Biochemist: The target is acyl carrier protein from Photorhabdus luminescens: MNQLEIVARESLVASLTISITAQAISLQENMSDAYGLTSLNKVLFITSLCNKMKIDLSRFTEDDLENMRTLGNVIDILSAHAAT

The starting binder is a nanobody: QVKLQESGGGLVQPGGSLRLSCASSVPLSSILLMGWYRQAPGKQRELVAGILRDGETGYADSVKGRFTISRDDAKNTVFLQMNSLTTEDTAVYYCNAILVERTPLHLYWGQGTQVTVSS

The two are predicted to dock like this:
């Protein structure tokens, strides 16, 4: 499990209102449907994750935020922007 | 160019209240998220509260039930009402905004306002 995935899992858990471990998060589940992630907490989650990983938020669009429906989507999109 | 101006900080006794304001140079309708963060000496900056363009709010666990974020679109201002303050709330409080007027997203910060809770 790489550093981005570790931090992403922890950041998501911190943004949820339910009690769940980072290991129990599925990369394939819709975060709103499976875990109750609100639109507000999604924006806060992504902002916090980018800050922790030193990823510039200005590299993303509103469409990128919309396409981040699963934790796997988040990791893939951030990995593409963080590489080099 | 977006300017955020915080105000309302100061010295207050434990158990007291303060209301912080963050005035925006642009309409709040053009801002996706406005938030309040705080940083105490020697600590990392932490989220306090946020408010989305649609009015949805959220709070850090440490402030739930004591702090209230709100917005006044006519004044282009977001407020943080802070009640039941303790010495652990002492920090510089920063306002920020994420704009969606243009792609890509842009994050803006205010300069901060000091809140000191001391007997």
């Amino acid at each position: 499990m790489n550093q981005l995935e570790i931090v992403a899992r922890e950041s998501l858990v911190a943004s949820l209102t339910i009690s769940i471990t980072a290991q129990a998060i599925s990369l394939q589940e819709n975060m709103s449907d499976a875990y109750g992630l609100t639109s507000l907490n999604k924006v806060l989650f992504i902002t916090s994750l980018c800050n922790k990983m030193k990823i510039d938020l200005s590299r993303f669009t509103e469409d990128d935020l919309e396409n981040m429906r699963t934790l796997g989507n988040v990791i893939d999109i951030l990995s593409a922007h963080a590489a080099t | 160019q977006v300017k955020l101006q915080e105000s309302g900080g100061g010295l207050v006794q434990p158990g007291g209240s303060l209301r912080l304001s963050c005035a925006s140079s642009v309409p709040l309708s053009s801002i996706l998220l406005m938030g309040w963060y705080r940083q105490a000496p020697g600590k990392q900056r932490e989220l306090v509260a946020g408010i989305l363009r649609d009015g949805e709010t959220g709070y850090a666990d440490s402030v739930k039930g004591r702090f209230t974020i709100s917005r006044d679109d006519a004044k282009n201002t977001v407020f943080l009402q802070m009640n039941s303050l303790t010495t652990e709330d002492t920090a510089v409080y920063y306002c920020n905004a994420i704009l969606v007027e243009r792609t890509p997203l842009h994050l803006y910060w205010g300069q901060g306002t000091q809140v000191t809770v001391s007997s």

Where do they meet?

Structural biologist: At the target's helical residues S39, L40, V43, L44, T47, L57, S58, E62 and L65, and its loop residues T38, F60 and T61. Numbering runs sequentially along each chain, without an antibody scheme. Every verdict on binding is a prediction from a modelled interface, so structures and outcomes alike are computed, not measured.

Biochemist: Call the best nanobody so far the template. What does I51V/G58L do to it?

Structural biologist: Both original CDR2 residues graze target L40. The mutant scores below the template. It has no reliable pose, and neither mutation can be blamed alone.

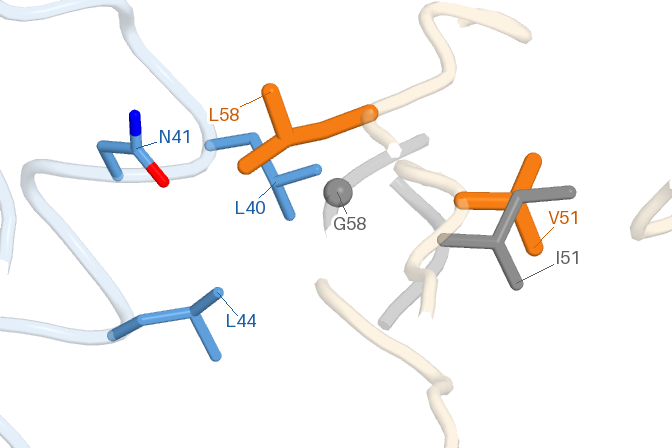
I51V/G58L near target L40, N41 and L44, with old side chains gray, new ones orange and target residues blue. In every panel, a dashed line is a polar contact in that particular model; the text follows the consensus of the predictions, so the two can differ.

Biochemist: And G50N?

Structural biologist: G50, in CDR2, also brushes target L40. This scores below the template, with no dependable placement. There may be little room for a side chain.

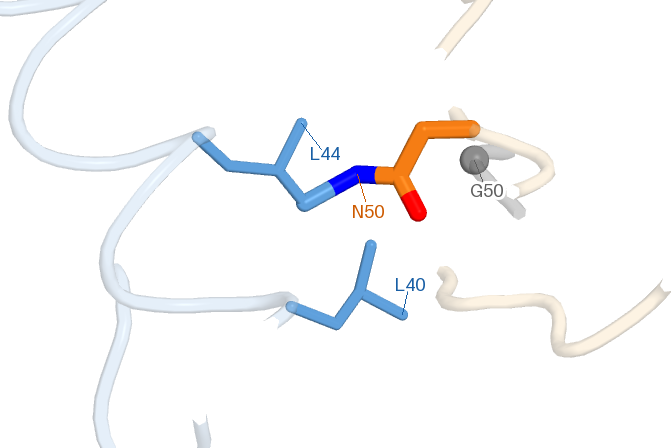
G50N beside target L40 and L44.

Biochemist: What about L52H/E56Y?

Structural biologist: In CDR2, L52 rests against target S39 and L40, while E56 contacts L40 and hydrogen-bonds to target T38. The pair scores below the template. The pose is uncertain; disturbed packing or a lost hydrogen bond could be responsible.

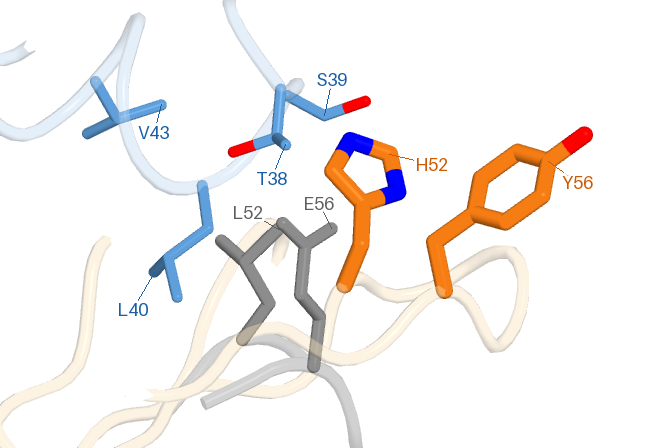
L52H/E56Y with target T38, S39, L40 and V43.

Biochemist: V100T, in CDR3?

Structural biologist: V100 lies against target E62. The mutant scores above the template and replaces it. Threonine keeps that contact and adds a hydrogen bond, so the gain probably comes from offering the carboxylate a hydroxyl within a valine-like shape.

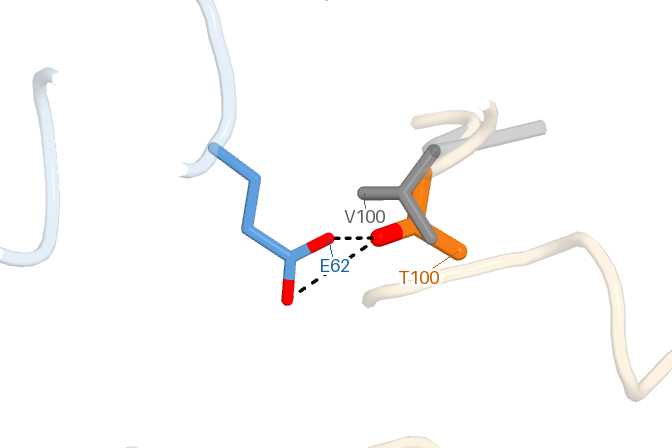
V100T beside target E62.

Biochemist: How does L33N/P104D fare?

Structural biologist: L33 in CDR1 covers target L40, V43 and L44; P104 in CDR3 meets target S58. The mutant scores far below the template, without a trustworthy pose. Polar asparagine plausibly suits that hydrophobic patch poorly, though aspartate may contribute.

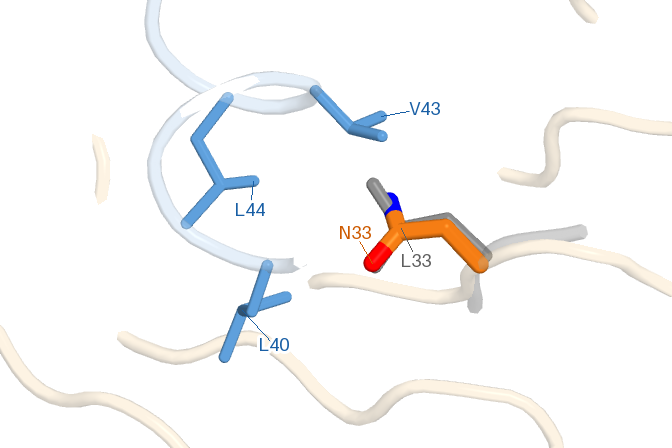
L33N with target L40, V43 and L44.

Biochemist: And P104G?

Structural biologist: This replaces the same proline against target S58. It scores far above the template and is carried forward. Glycine only skims target S58 and F60, but binder L32 now reaches target E62, and binder H106 meets S58. Removing proline's constraint may let the loop settle better.

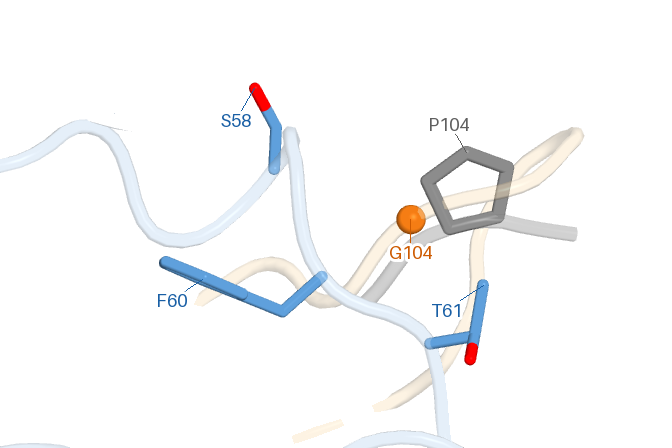
P104G near target S58, F60 and T61.

Biochemist: What about T103R/H106Y?

Structural biologist: In CDR3, T103 grazes target F60 and T61, and H106 leans on target S58. The mutant scores about level with the template, which stays. Arginine finds no lasting partner, tyrosine keeps the S58 contact, and binder L33 gains contact with target L40, to no evident benefit.

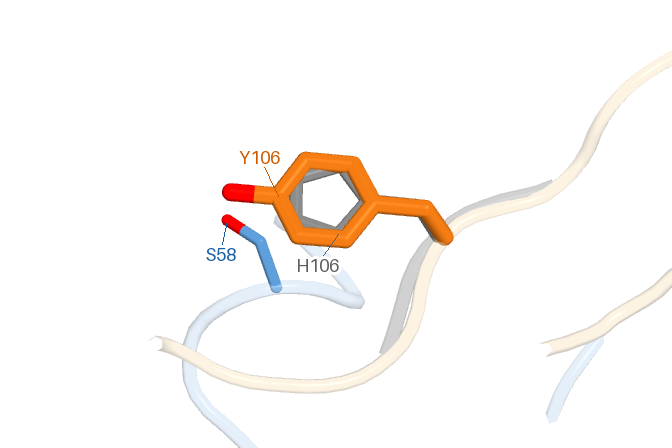
H106Y beside target S58.

Biochemist: I98Q/L105T?

Structural biologist: Both are in CDR3. I98 touches target T47; L105 nestles among target L57, F60, T61 and L65, with backbone hydrogen bonds to S58 and F60. This scores far below the template.

Glutamine hydrogen-bonds to T47. Threonine keeps the backbone bonds and adds a bond to F60's backbone, but loses T61 and L65. Binder T100 gains contact with T61 and binder E101 a backbone bond to target E62, while T100's hydrogen bond and the recent L32 and H106 contacts disappear. The new polar contacts apparently cannot repay these losses.

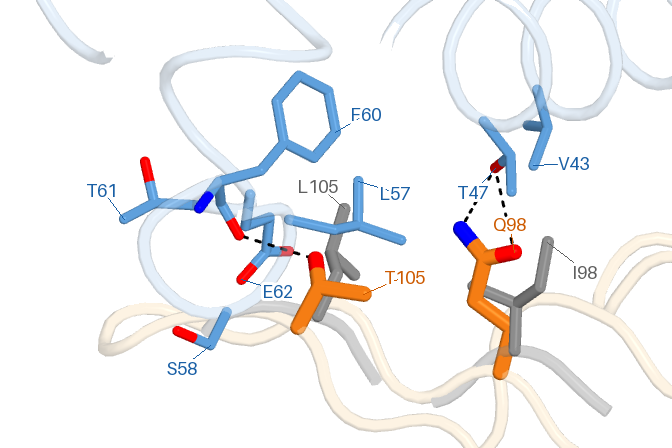
I98Q/L105T with target residues including T47, L57, F60 and T61.

Biochemist: What happens with L32F/T100L?

Structural biologist: L32 in CDR1 contacts target V43 and E62, and T100 hydrogen-bonds to E62. The pair scores far below the template and cannot be placed confidently. Leucine cannot supply that bond, and phenylalanine may crowd the site.

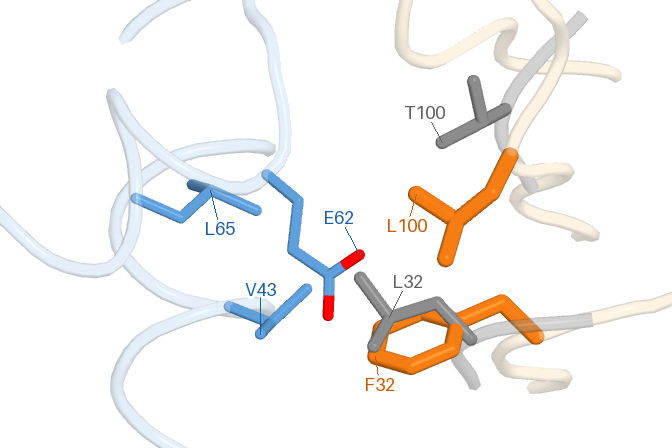
L32F/T100L near target V43, E62 and L65.

Biochemist: And R53K?

Structural biologist: R53 in CDR2 forms a salt bridge with target E62. Lysine scores below the template. It hardly reaches E62, and binder L32 loses its contact there too. Arginine's reach and forked tip seem to matter beyond its charge.

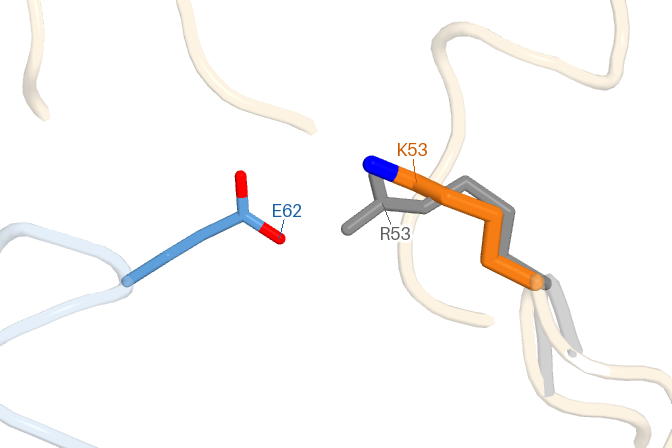
R53K beside target E62.

Biochemist: L52D?

Structural biologist: L52 sits against target S39 and L40. The mutant scores far below the template. Aspartate retains only L40, which binder L33 now touches too; binder L32 loses target V43, and binder E56 loses its hydrogen bonds to T38 and the L40 backbone. A charge beside this hydrophobic surface probably unsettles CDR2.

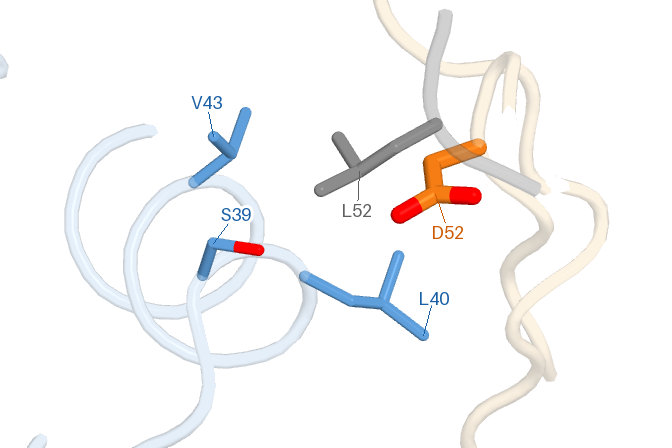
L52D with target S39, L40 and V43.

Biochemist: How about T57I/T103G?

Structural biologist: T57 in CDR2 brushes target L40, and T103 brushes target F60 and T61. Scoring above the template, this mutant takes its place. Both positions still touch only lightly, so the contacts explain neither the gain nor which mutation supplies it.

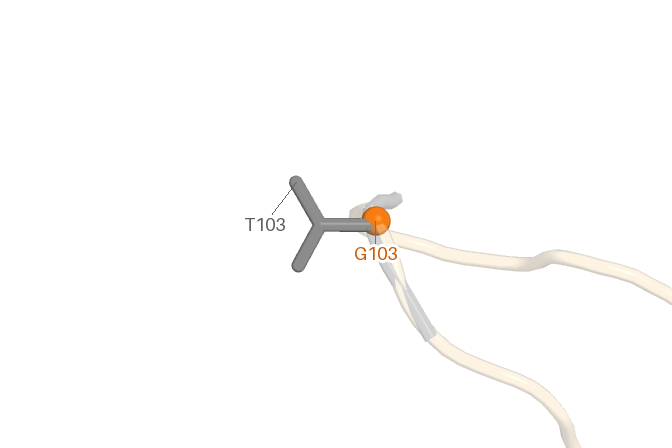
T103G, with no target residue close enough to draw.

Biochemist: G104R?

Structural biologist: G104 skims target S58 and F60. The mutant scores roughly even with the template, so glycine stays. Arginine lies along target S58 and R59 and hydrogen-bonds to R59's backbone. That both residues serve suggests the earlier gain came from losing proline.

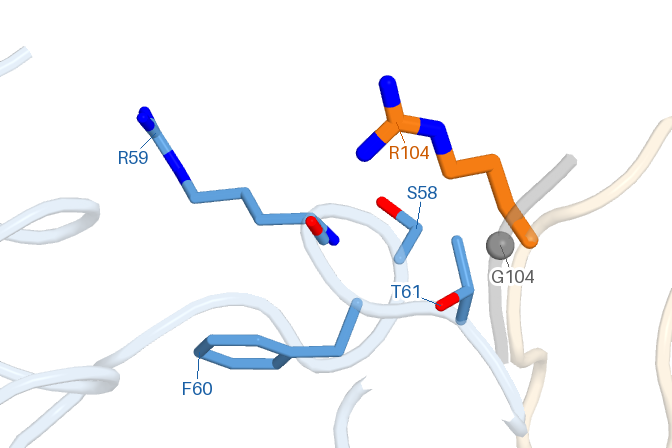
G104R with target S58, R59, F60 and T61.

Biochemist: What does the reversion T100V do?

Structural biologist: T100 donates its hydrogen bond to target E62. Valine scores far below the template. It touches E62 without that bond, and binder L105 loses target T61. This single change supports the hydroxyl's importance.

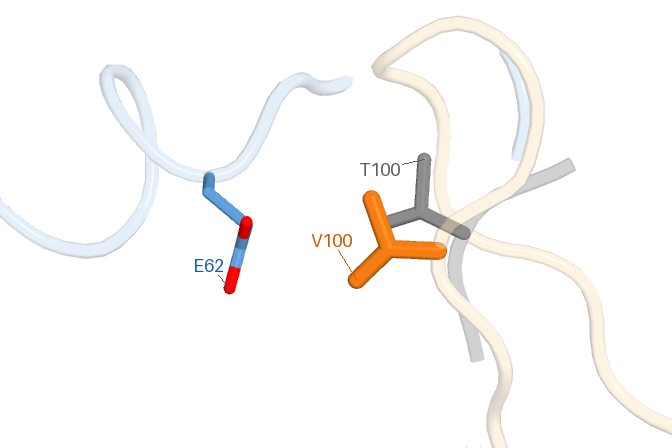
T100V beside target E62.

Biochemist: And S29R?

Structural biologist: S29 in CDR1 has no persistent target contact. The mutant scores about the same, leaving the template unchanged. Arginine finds no partner either, presumably lying outside the interface.

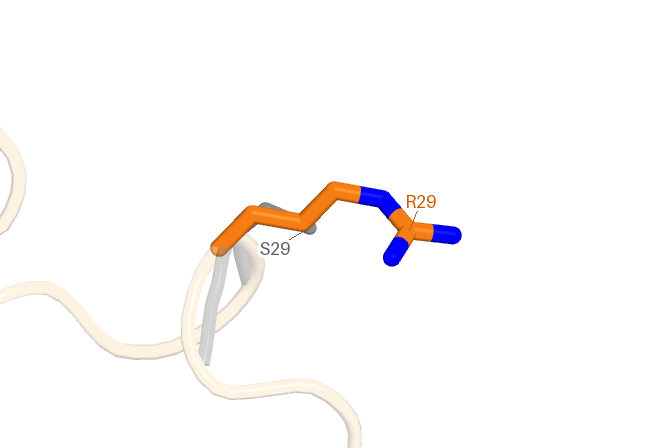
S29R, with no target residue near enough to show.

Biochemist: G58V?

Structural biologist: Binder G58 grazes target L40. Valine scores on a par with the template and is not kept. It packs against L40, but that extra contact apparently adds little.

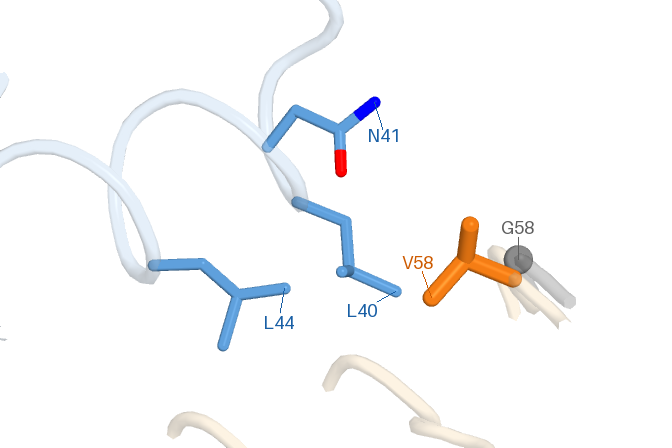
G58V near target L40, N41 and L44.

Biochemist: What about L107E?

Structural biologist: L107 in CDR3 lightly touches target L57. The mutant scores about level, and the template stands. Glutamate hydrogen-bonds to target N51, perhaps trading one marginal contact for another.

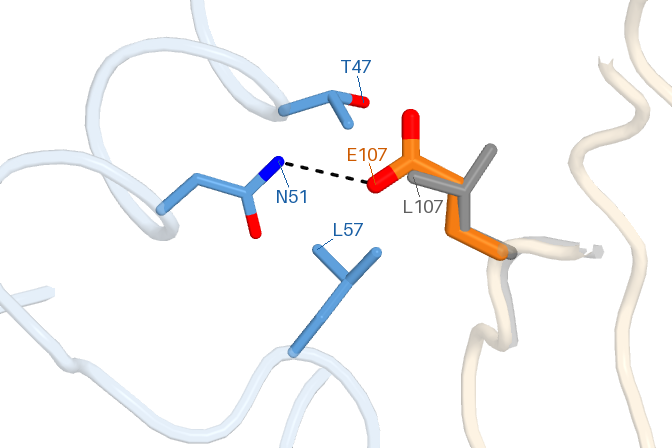
L107E with target T47, N51 and L57.

Biochemist: And G58A?

Structural biologist: Again, the glycine just brushes target L40. Alanine scores much like the template and is not adopted. It rests against L40 as valine does, so modest side chains seem tolerated here without reward.

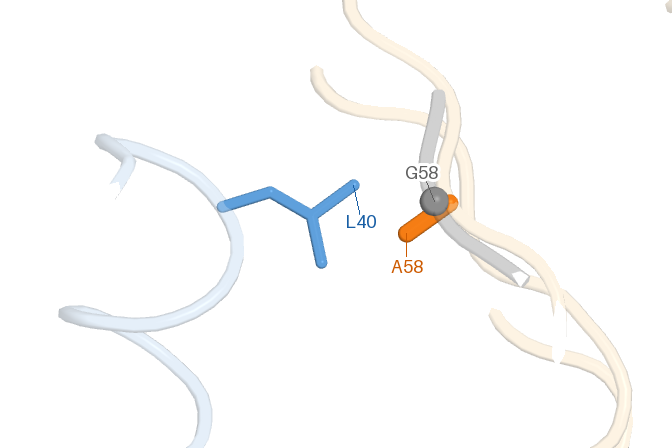
G58A beside target L40.

Biochemist: Which design is best overall?

Structural biologist: The one carrying T57I/V100T/T103G/P104G, which scores far above the start and has a confidently predicted interface: QVKLQESGGGLVQPGGSLRLSCASSVPLSSILLMGWYRQAPGKQRELVAGILRDGEIGYADSVKGRFTISRDDAKNTVFLQMNSLTTEDTAVYYCNAILTERGGLHLYWGQGTQVTVSS

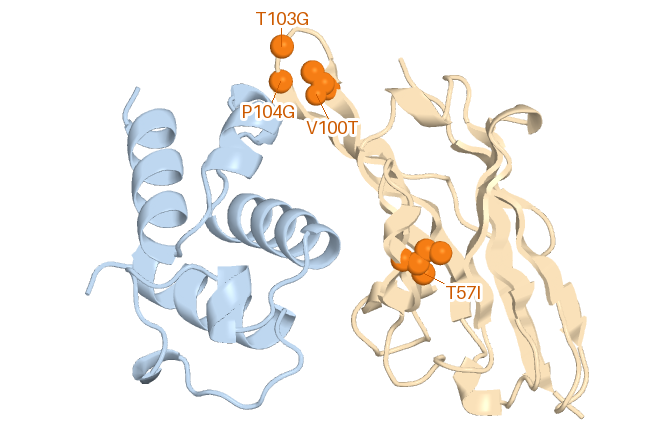
The final complex, with the target pale blue, the binder pale orange and side chains that differ from the start as orange spheres.

Biochemist: So what does this target want from a binder?

Structural biologist: The predictions favor two polar partners for target E62: arginine at binder position 53 and threonine at 100. They favor leucines at binder 32, 33 and 52 over the target's L40, V43 and L44 patch, with binder E56 hydrogen-bonding alongside. In CDR3, they favor hydrophobic I98 against target T47, and L105 among target L57, F60, T61 and L65, its backbone paired with the target's. The preferences at 32, 33, 56, 98 and 105 rest on double mutants, so they are less certain.

At binder 104, either glycine or arginine serves. The predictions argue against proline there, aspartate at 52, lysine at 53 and valine at 100, and against trading central hydrophobic contacts for polar ones. Extra contacts at binder 58 or 107 bring no clear predicted gain.